Engineer: The target is the bacterial phosphorylated carbohydrates phosphatase TM_1254.

Target sequence: MIQAVIFDMDGTLIDTEKNYRICWPQALAHFGYTMSDEQALSMRSLGQPYAPEHLKEMFQDPDLDYPAIRVYRKQLMEEYLERDGIQIKPGAVELLEHLKEKKIQRAIATATDTERAARYLKQIGLYEYFDRIICANMVKCGKPSPDIYIYACQQLGLDPSACMAVEDSPNGVTSAYRAGCQVVMVPDQTKPDAELQNMLTACVDSLDQMKALFQ

Starting minibinder: GIEEEIEFLRAEMNSTLAQLIYYHRILESLPDPDGDEAKRIKRILDDLRMMFQSYDYQIRALQAELAQ

In silico complex, binder last:
């Protein structure tokens, strides 16, 4: 039986993927690259070393300065979030309260670094719901590598088969599936194609619908 | 074949998920969470959860066979 739910943060618990979708093209434009909307979407949840490899391939430029682009993109993100605030995704609080009542552990597995993840979660009042918060800087390979979900399960003291992951993006779904977790997708910017659906235990419209999966 | 069986099981699993969501919302709307109607809905949900997990297990087993 499922004993823990492991949440992705951006696009799953908080409505921030819309901001990344704007910030990536702006960051790339600052460095002289023209990034399409579809190309920006392809960056979702993509961790190291895959994100720099993807950008170099996308623009056919092995000399692309990923570290500089990433720093600039992070600055843009902070500006947007400061101005507009951080919105909680529909049904998130309802689901977290339900899991807490059922004594099912809650964790986060996020491509965001530890400082920012903690700060965002405290700002919106969700920090105290989580027994573990696993961040990009705690693992060697980011999504779609399974590393972050394997590590999250280990920190919870559970086999991946006892953990359910909640993700909004193809790279995040792939990461959790490869780790051996049950995977529920809550689409944000992209609906699952047929190949992705083969990795999913369920696809729901909002997080509150997941309450039905737990006694 | 195996792929057709997976496709059938996934359709059944999706239907079961829809029923789970439907009955859970009914349960939440009931004025008495300990009444006879709530107990009946809880039993339906328990059965549906067992079915849902069985479909997931069967699909994963068939997917493992395909990978060999």
């Amino acid at each position: 039986m499922i004993q823990a739910v492991i949440f992705d943060m951006d696009g799953t618990l908080i409505d921030t993927e819309k901001n990344y979708r704007i910030c990536w093209p702006q960051a790339l434009a600052h460095f002289g690259y023209t990034m399409s909307d579809e190309q920006a979407l392809s960056m979702r949840s993509l961790g190291q070393p895959y994100a720099p490899e993807h950008l170099k391939e996308m623009f056919q430029d092995p000399d692309l300065d990923y570290p500089a682009i990433r720093v600039y993109r992070k600055q843009l993100m902070e500006e947007y979030l400061e101005r507009d605030g951080i919105q909680i995704k529909p049904g998130a609080v309802e689901l977290l309260e339900h899991l807490k009542e059922k004594k099912i552990q809650r964790a986060i597995a996020t491509a965001t670094d530890t400082e920012r993840a903690a700060r965002y979660l405290k700002q919106i009042g969700l920090y105290e719901y989580f027994d573990r918060i696993i961040c990009a800087n705690m693992v060697k390979c980011g999504k779609p590598s399974p590393d972050i979900y394997i590590y999250a399960c280990q920190q919870l003291g559970l086999d991946p088969s006892a953990c359910m992951a909640v993700e909004d993006s193809p790279n995040g779904v792939t990461s959790a599936y490869r780790a051996g977790c049950q995977v529920v997708m809550v689409p944000d910017q992209t609906k699952p194609d047929a190949e992705l659906q083969n990795m999913l235990t369920a696809c729901v419209d909002s997080l509150d619908q997941m309450k039905a999966l737990f006694q | 074949g195996i792929e057709e069986e997976i496709e059938f099981l996934r359709a059944e699993m999706n239907s079961t998920l829809a029923q789970l969501i439907y009955y859970h919302r009914i349960l939440e709307s009931l004025p008495d969470p300990d009444g006879d109607e709530a107990k009946r809905i809880k039993r339906i949900l328990d059965d549906l959860r067992m079915m849902f997990q069985s479909y997931d297990y069967q699909i994963r087993a068939l997917q493992a066979e395909l990978a060999q």

Analyst: All structures and outcomes here are computed predictions about the binding interface, not measurements.

Engineer: Binder Leu20 grazes target Ala212 and Leu213, and binder Asp46 grazes target Gln215. Is L20W/D46Q predicted to bind better, worse or equally?

Analyst: Far worse. The variant has no reliable placement on the target. Tryptophan may be too bulky here, but either edit could be responsible.

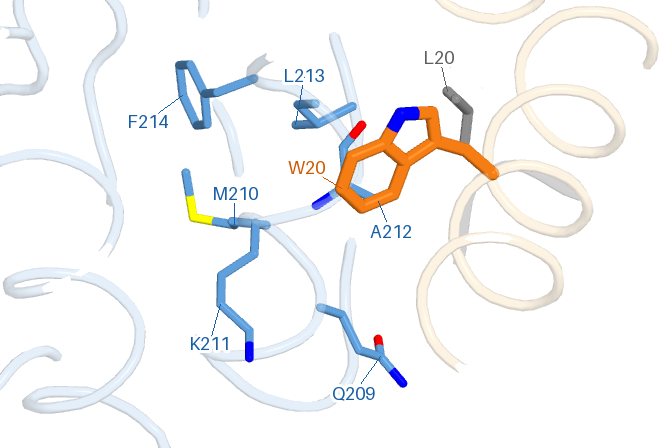
L20W laid onto the starting pose near target Ala212 and Leu213, with the old side chain gray, the new one orange and target residues blue. Each close-up shows one of several predicted models, with close polar atoms joined by dashes; the text follows the consensus of the predictions, so the two can differ.

Engineer: Binder His24 rests against target Lys211 and Ala212, while binder Arg25 skims target Asp208 and Gln209. Does H24F/R25H tend to improve or spoil predicted binding?

Analyst: It tends to improve it, and becomes the template, the design that takes further edits. Binder Phe24 keeps both contacts and adds target His98, while binder His25 has no steady partner and binder Leu17 leaves target Ala202. The larger, nonpolar ring may pack better, though the two edits aren't separated.

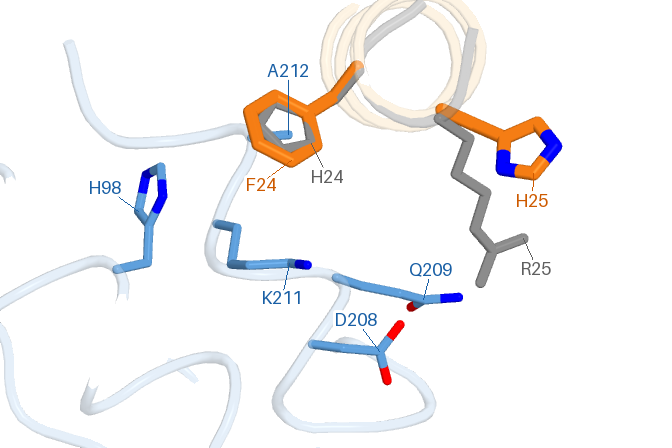
H24F/R25H beside target His98, Asp208, Gln209, Lys211 and Ala212.

Engineer: Binder Tyr22 and Met50 make no lasting target contact. Does Y22F/M50A retain less predicted affinity than the template?

Analyst: No, it holds more, and both edits carry forward. Neither new residue touches the target steadily, so the contacts don't explain the gain.

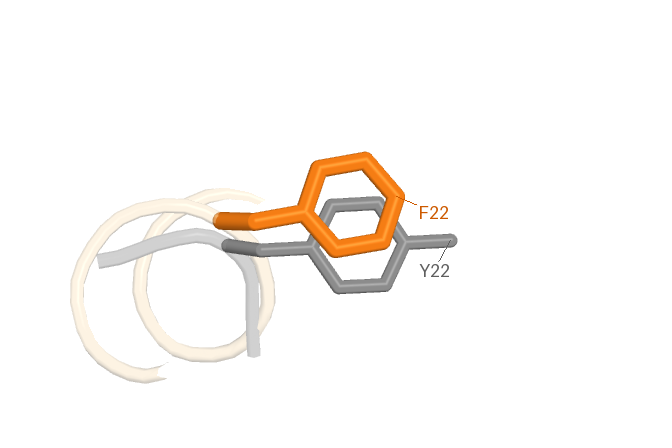
Y22F, with no target residue near enough to draw.

Engineer: Binder Ile21 lies against target Gln209, and binder Phe24 against target His98, Lys211 and Ala212. Suppose I21L/F24H is introduced. What happens?

Analyst: Predicted binding weakens greatly, and no dependable pose emerges. Undoing the phenylalanine packing is a plausible cause, but leucine's different branching may also matter.

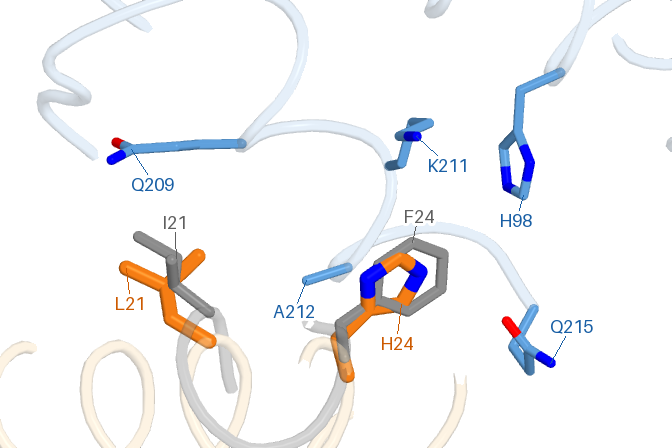
I21L/F24H near target His98, Gln209, Lys211 and Ala212.

Engineer: In the template, binder Leu17 again meets target Ala202. Binder Arg49 hydrogen-bonds to the target backbone at Ala212 and Phe214 and leans on Gln215. Is L17M/R49F expected to keep, gain or lose binding?

Analyst: Likely to lose a great deal. The binder shifts, and both new residues settle against target Leu213. Phenylalanine cannot donate arginine's hydrogen bonds, which probably contributes.

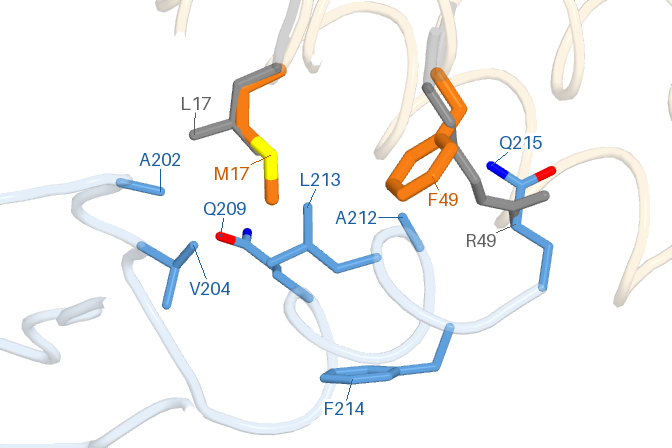
L17M/R49F near target Ala202, Ala212, Leu213 and Phe214.

Engineer: Binder Arg10 hydrogen-bonds to the target backbone at Gln197, Asn198 and Leu200, and binder Leu17 touches target Ala202. Evaluate R10L/L17Y: better, worse or equivalent?

Analyst: A far worse predicted binder, with no trustworthy pose. Leucine's side chain cannot make those bonds, and tyrosine may fit poorly, but neither effect is isolated.

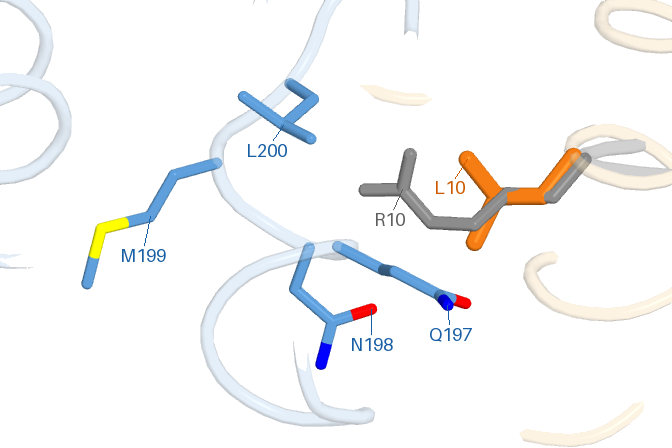
R10L laid onto the template's pose beside target Gln197, Asn198, Met199 and Leu200.

Engineer: Binder Leu20 brushes target Ala212 and Leu213, and binder Arg49 bonds to the backbone nearby. Does L20A/R49P improve or spoil modelled binding?

Analyst: It spoils it badly, leaving the placement uncertain. Proline removes arginine's donors and may disrupt the binder's second helix, while alanine offers less packing surface.

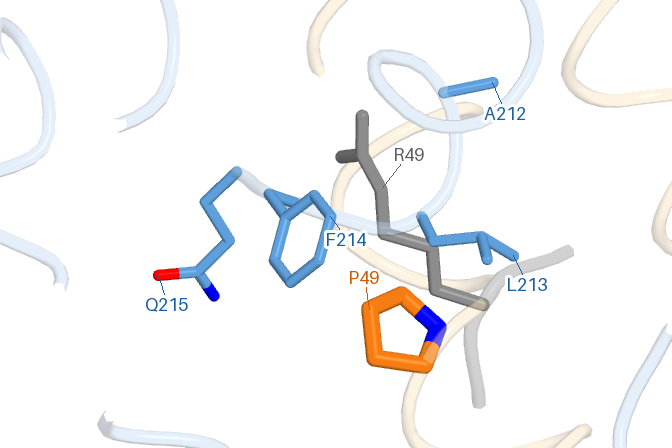
R49P laid onto the template's pose beside target Ala212 through Gln215.

Engineer: Binder Met13 sits against target Thr201, and binder Arg60 only skims target Cys181, Gln182 and Thr201. Does M13E/R60N retain less predicted affinity?

Analyst: Yes, far less. Binder Glu13 hardly reaches target Thr201, and binder Asn60 has no steady partner. Replacing nonpolar packing with a charge may be costly, as may shortening the arginine.

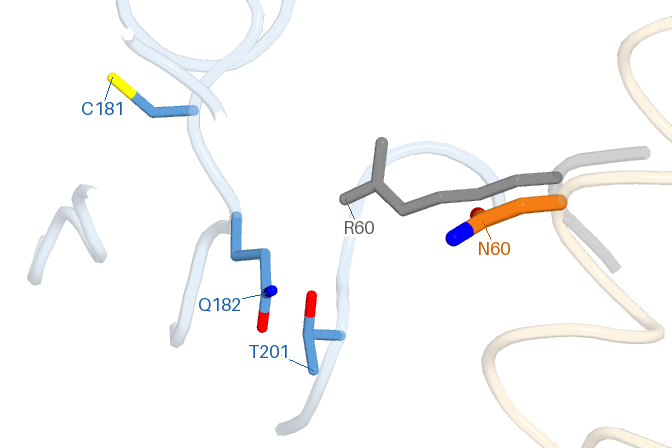
R60N near target Cys181, Gln182 and Thr201.

Engineer: Binder Phe52 nestles against target Thr201 and Leu213. Suppose F52Y is introduced alone. What happens?

Analyst: Predicted binding weakens sharply. Binder Tyr52 hydrogen-bonds to the backbone of target Thr201, but the ring's packing is lost, as is that of binder Met13. Accommodating the hydroxyl apparently costs more in fit than the new bond repays.

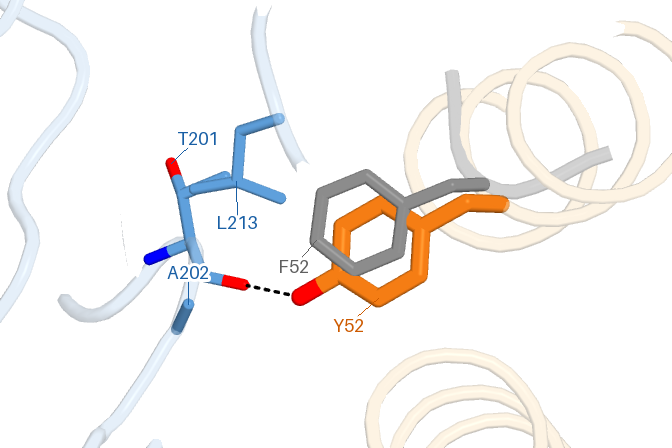
F52Y beside target Thr201, Ala202 and Leu213.

Engineer: Binder Arg10 bonds to the backbone around target Asn198, and binder Phe24 covers target His98, Lys211 and Ala212. Is R10G/F24N expected to keep, gain or lose binding?

Analyst: Likely to lose binding. Binder Gly10 makes no steady contact, and binder Asn24 keeps only target Ala212. Binder Glu28 also comes near the like-charged target Glu94. Lost bonds, reduced packing and repulsion could all contribute.

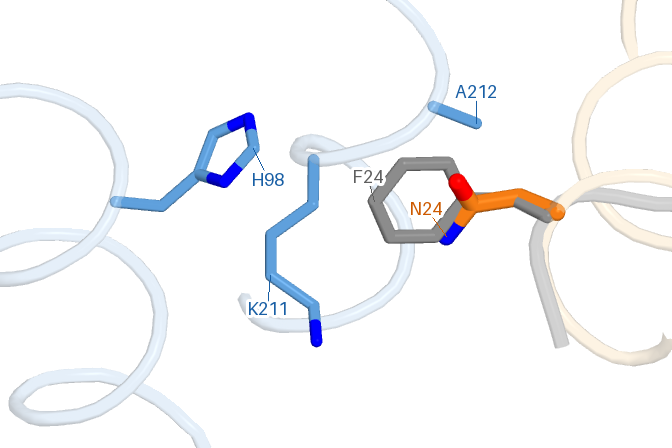
F24N beside target His98, Lys211 and Ala212.

Engineer: Binder Leu20 lightly touches target Ala212 and Leu213, and binder Gln53 just reaches target Gln182. Evaluate L20W/Q53Y: better, worse or equivalent?

Analyst: Far worse in the prediction, without a reliable pose. Both variants carrying binder Trp20 behave this way, which suggests crowding, although each includes another edit.

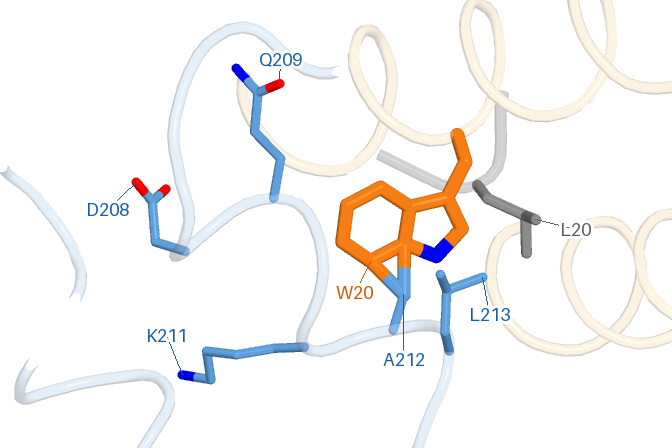
L20W near target Gln209, Lys211, Ala212 and Leu213.

Engineer: Binder Leu20 still only grazes target Ala212 and Leu213. Does L20K tend to improve or spoil predicted binding?

Analyst: It seems to do neither, so the template stays. Binder Lys20 rests on target Ala212 and hydrogen-bonds to its backbone and to target Gln215, which also gains a backbone bond with binder Leu45. However, binder Arg49 loses its bond to target Ala212, and binder Glu28 nears target Glu94. The gains and losses may cancel.

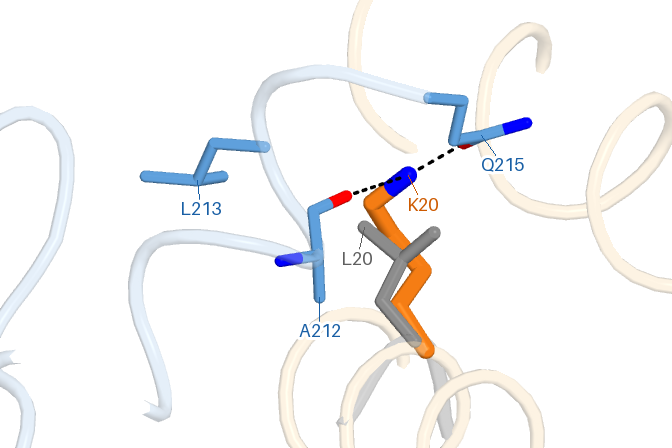
L20K beside target Ala212, Leu213 and Gln215.

Engineer: Binder Asp56 makes only glancing contact with target Gln182 and Thr201. Does D56H retain less predicted affinity than the template?

Analyst: No, it holds far more, and becomes the template. Binder His56 packs against both residues and hydrogen-bonds to target Thr201. Its ring probably fills space that aspartate leaves open while still suiting these polar neighbours.

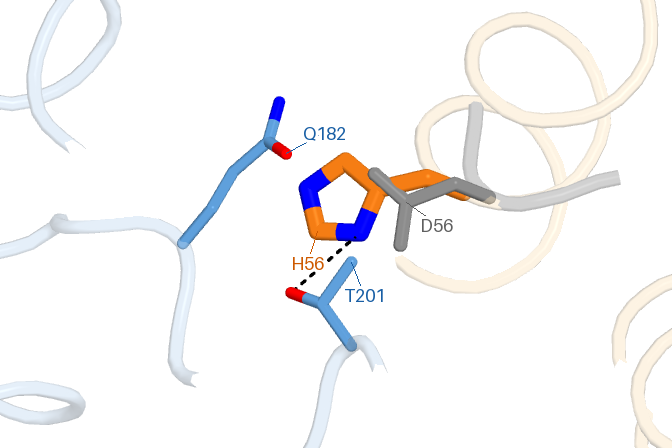
D56H beside target Gln182 and Thr201.

Engineer: Binder Leu17 touches target Ala202. Binder Arg49 keeps its backbone bonds and lies along target Leu213, Phe214 and Gln215. Suppose L17W/R49Y is introduced. What happens?

Analyst: Binding is predicted to weaken. Binder Trp17 spreads over target Ala202, Val204 and Leu213, and target Gln215 gains contacts elsewhere on the binder. But binder Tyr49 meets only target Leu213, and binder His56 loses its packing against target Thr201. The added contacts apparently cannot repay this and the missing arginine bonds.

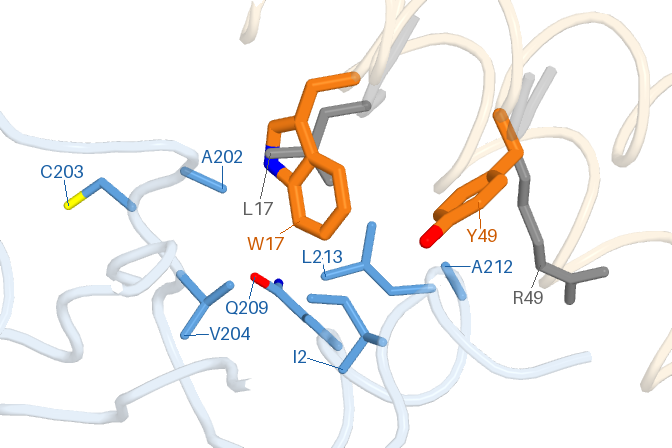
L17W/R49Y near target Ala202, Val204, Ala212 and Leu213.

Engineer: Binder Arg49 bonds to target Ala212 and Phe214, and binder Gln53 now hydrogen-bonds to target Gln182. Is R49M/Q53H expected to keep, gain or lose binding?

Analyst: Likely to lose binding. Binder Met49 merely brushes target Ala212, Leu213 and Gln215, and binder His53 has no steady partner. Binder Phe24 and Leu45 gain packing against target Gln215, probably too little to replace the hydrogen bonds.

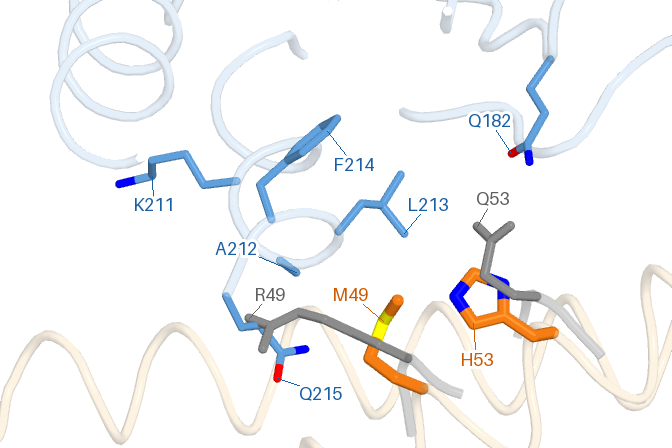
R49M/Q53H near target Gln182 and Lys211 through Gln215.

Engineer: Which design is best overall?

Analyst: The one carrying Y22F/H24F/R25H/M50A/D56H, which has a confidently modelled interface and is predicted to bind far better than the start.

Final sequence: GIEEEIEFLRAEMNSTLAQLIFYFHILESLPDPDGDEAKRIKRILDDLRAMFQSYHYQIRALQAELAQ

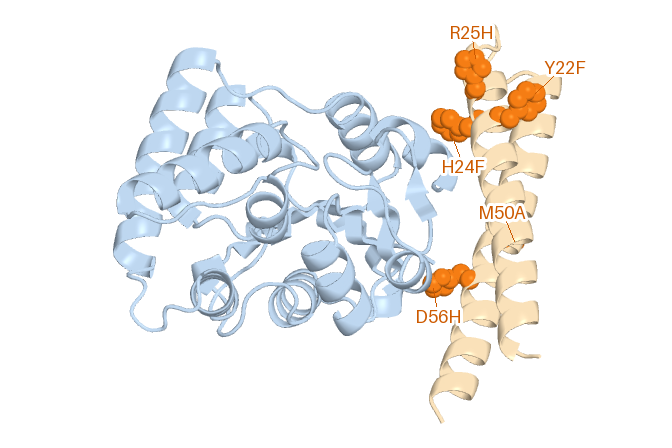
The final complex, with the target pale blue, the binder pale orange and side chains that differ from the start as orange spheres.

Engineer: What does this target want from a binder?

Analyst: The predictions favor close packing combined with hydrogen bonds along the target's C-terminal stretch. On the binder's first helix, that means nonpolar side chains: Met13 against target Thr201, Leu17 against target Ala202, Ile21 against target Gln209, and aromatic Phe24 across target His98, Lys211 and Ala212. Binder Glu28 adds a salt bridge to target Lys211, though it sits near target Glu94.

On the binder's second helix, they favor Arg49 donating hydrogen bonds to the target backbone, Phe52 packing without a hydroxyl, and His56 both packing and bonding at target Thr201. The last two have the clearest support, from single edits. Binder Gln53, Arg60 and Gln63 add hydrogen bonds to target Gln182, Met199 and Asn198, respectively.

They disfavor tyrosine at binder position 52 and, on the evidence of paired edits, tryptophan at 20, glutamate at 13, and aromatic or nonpolar replacements at 49. Variants lacking binder Arg10 also fare worse, although it is not among the final contacts. An added contact seems to offer little when it displaces existing packing or hydrogen bonds.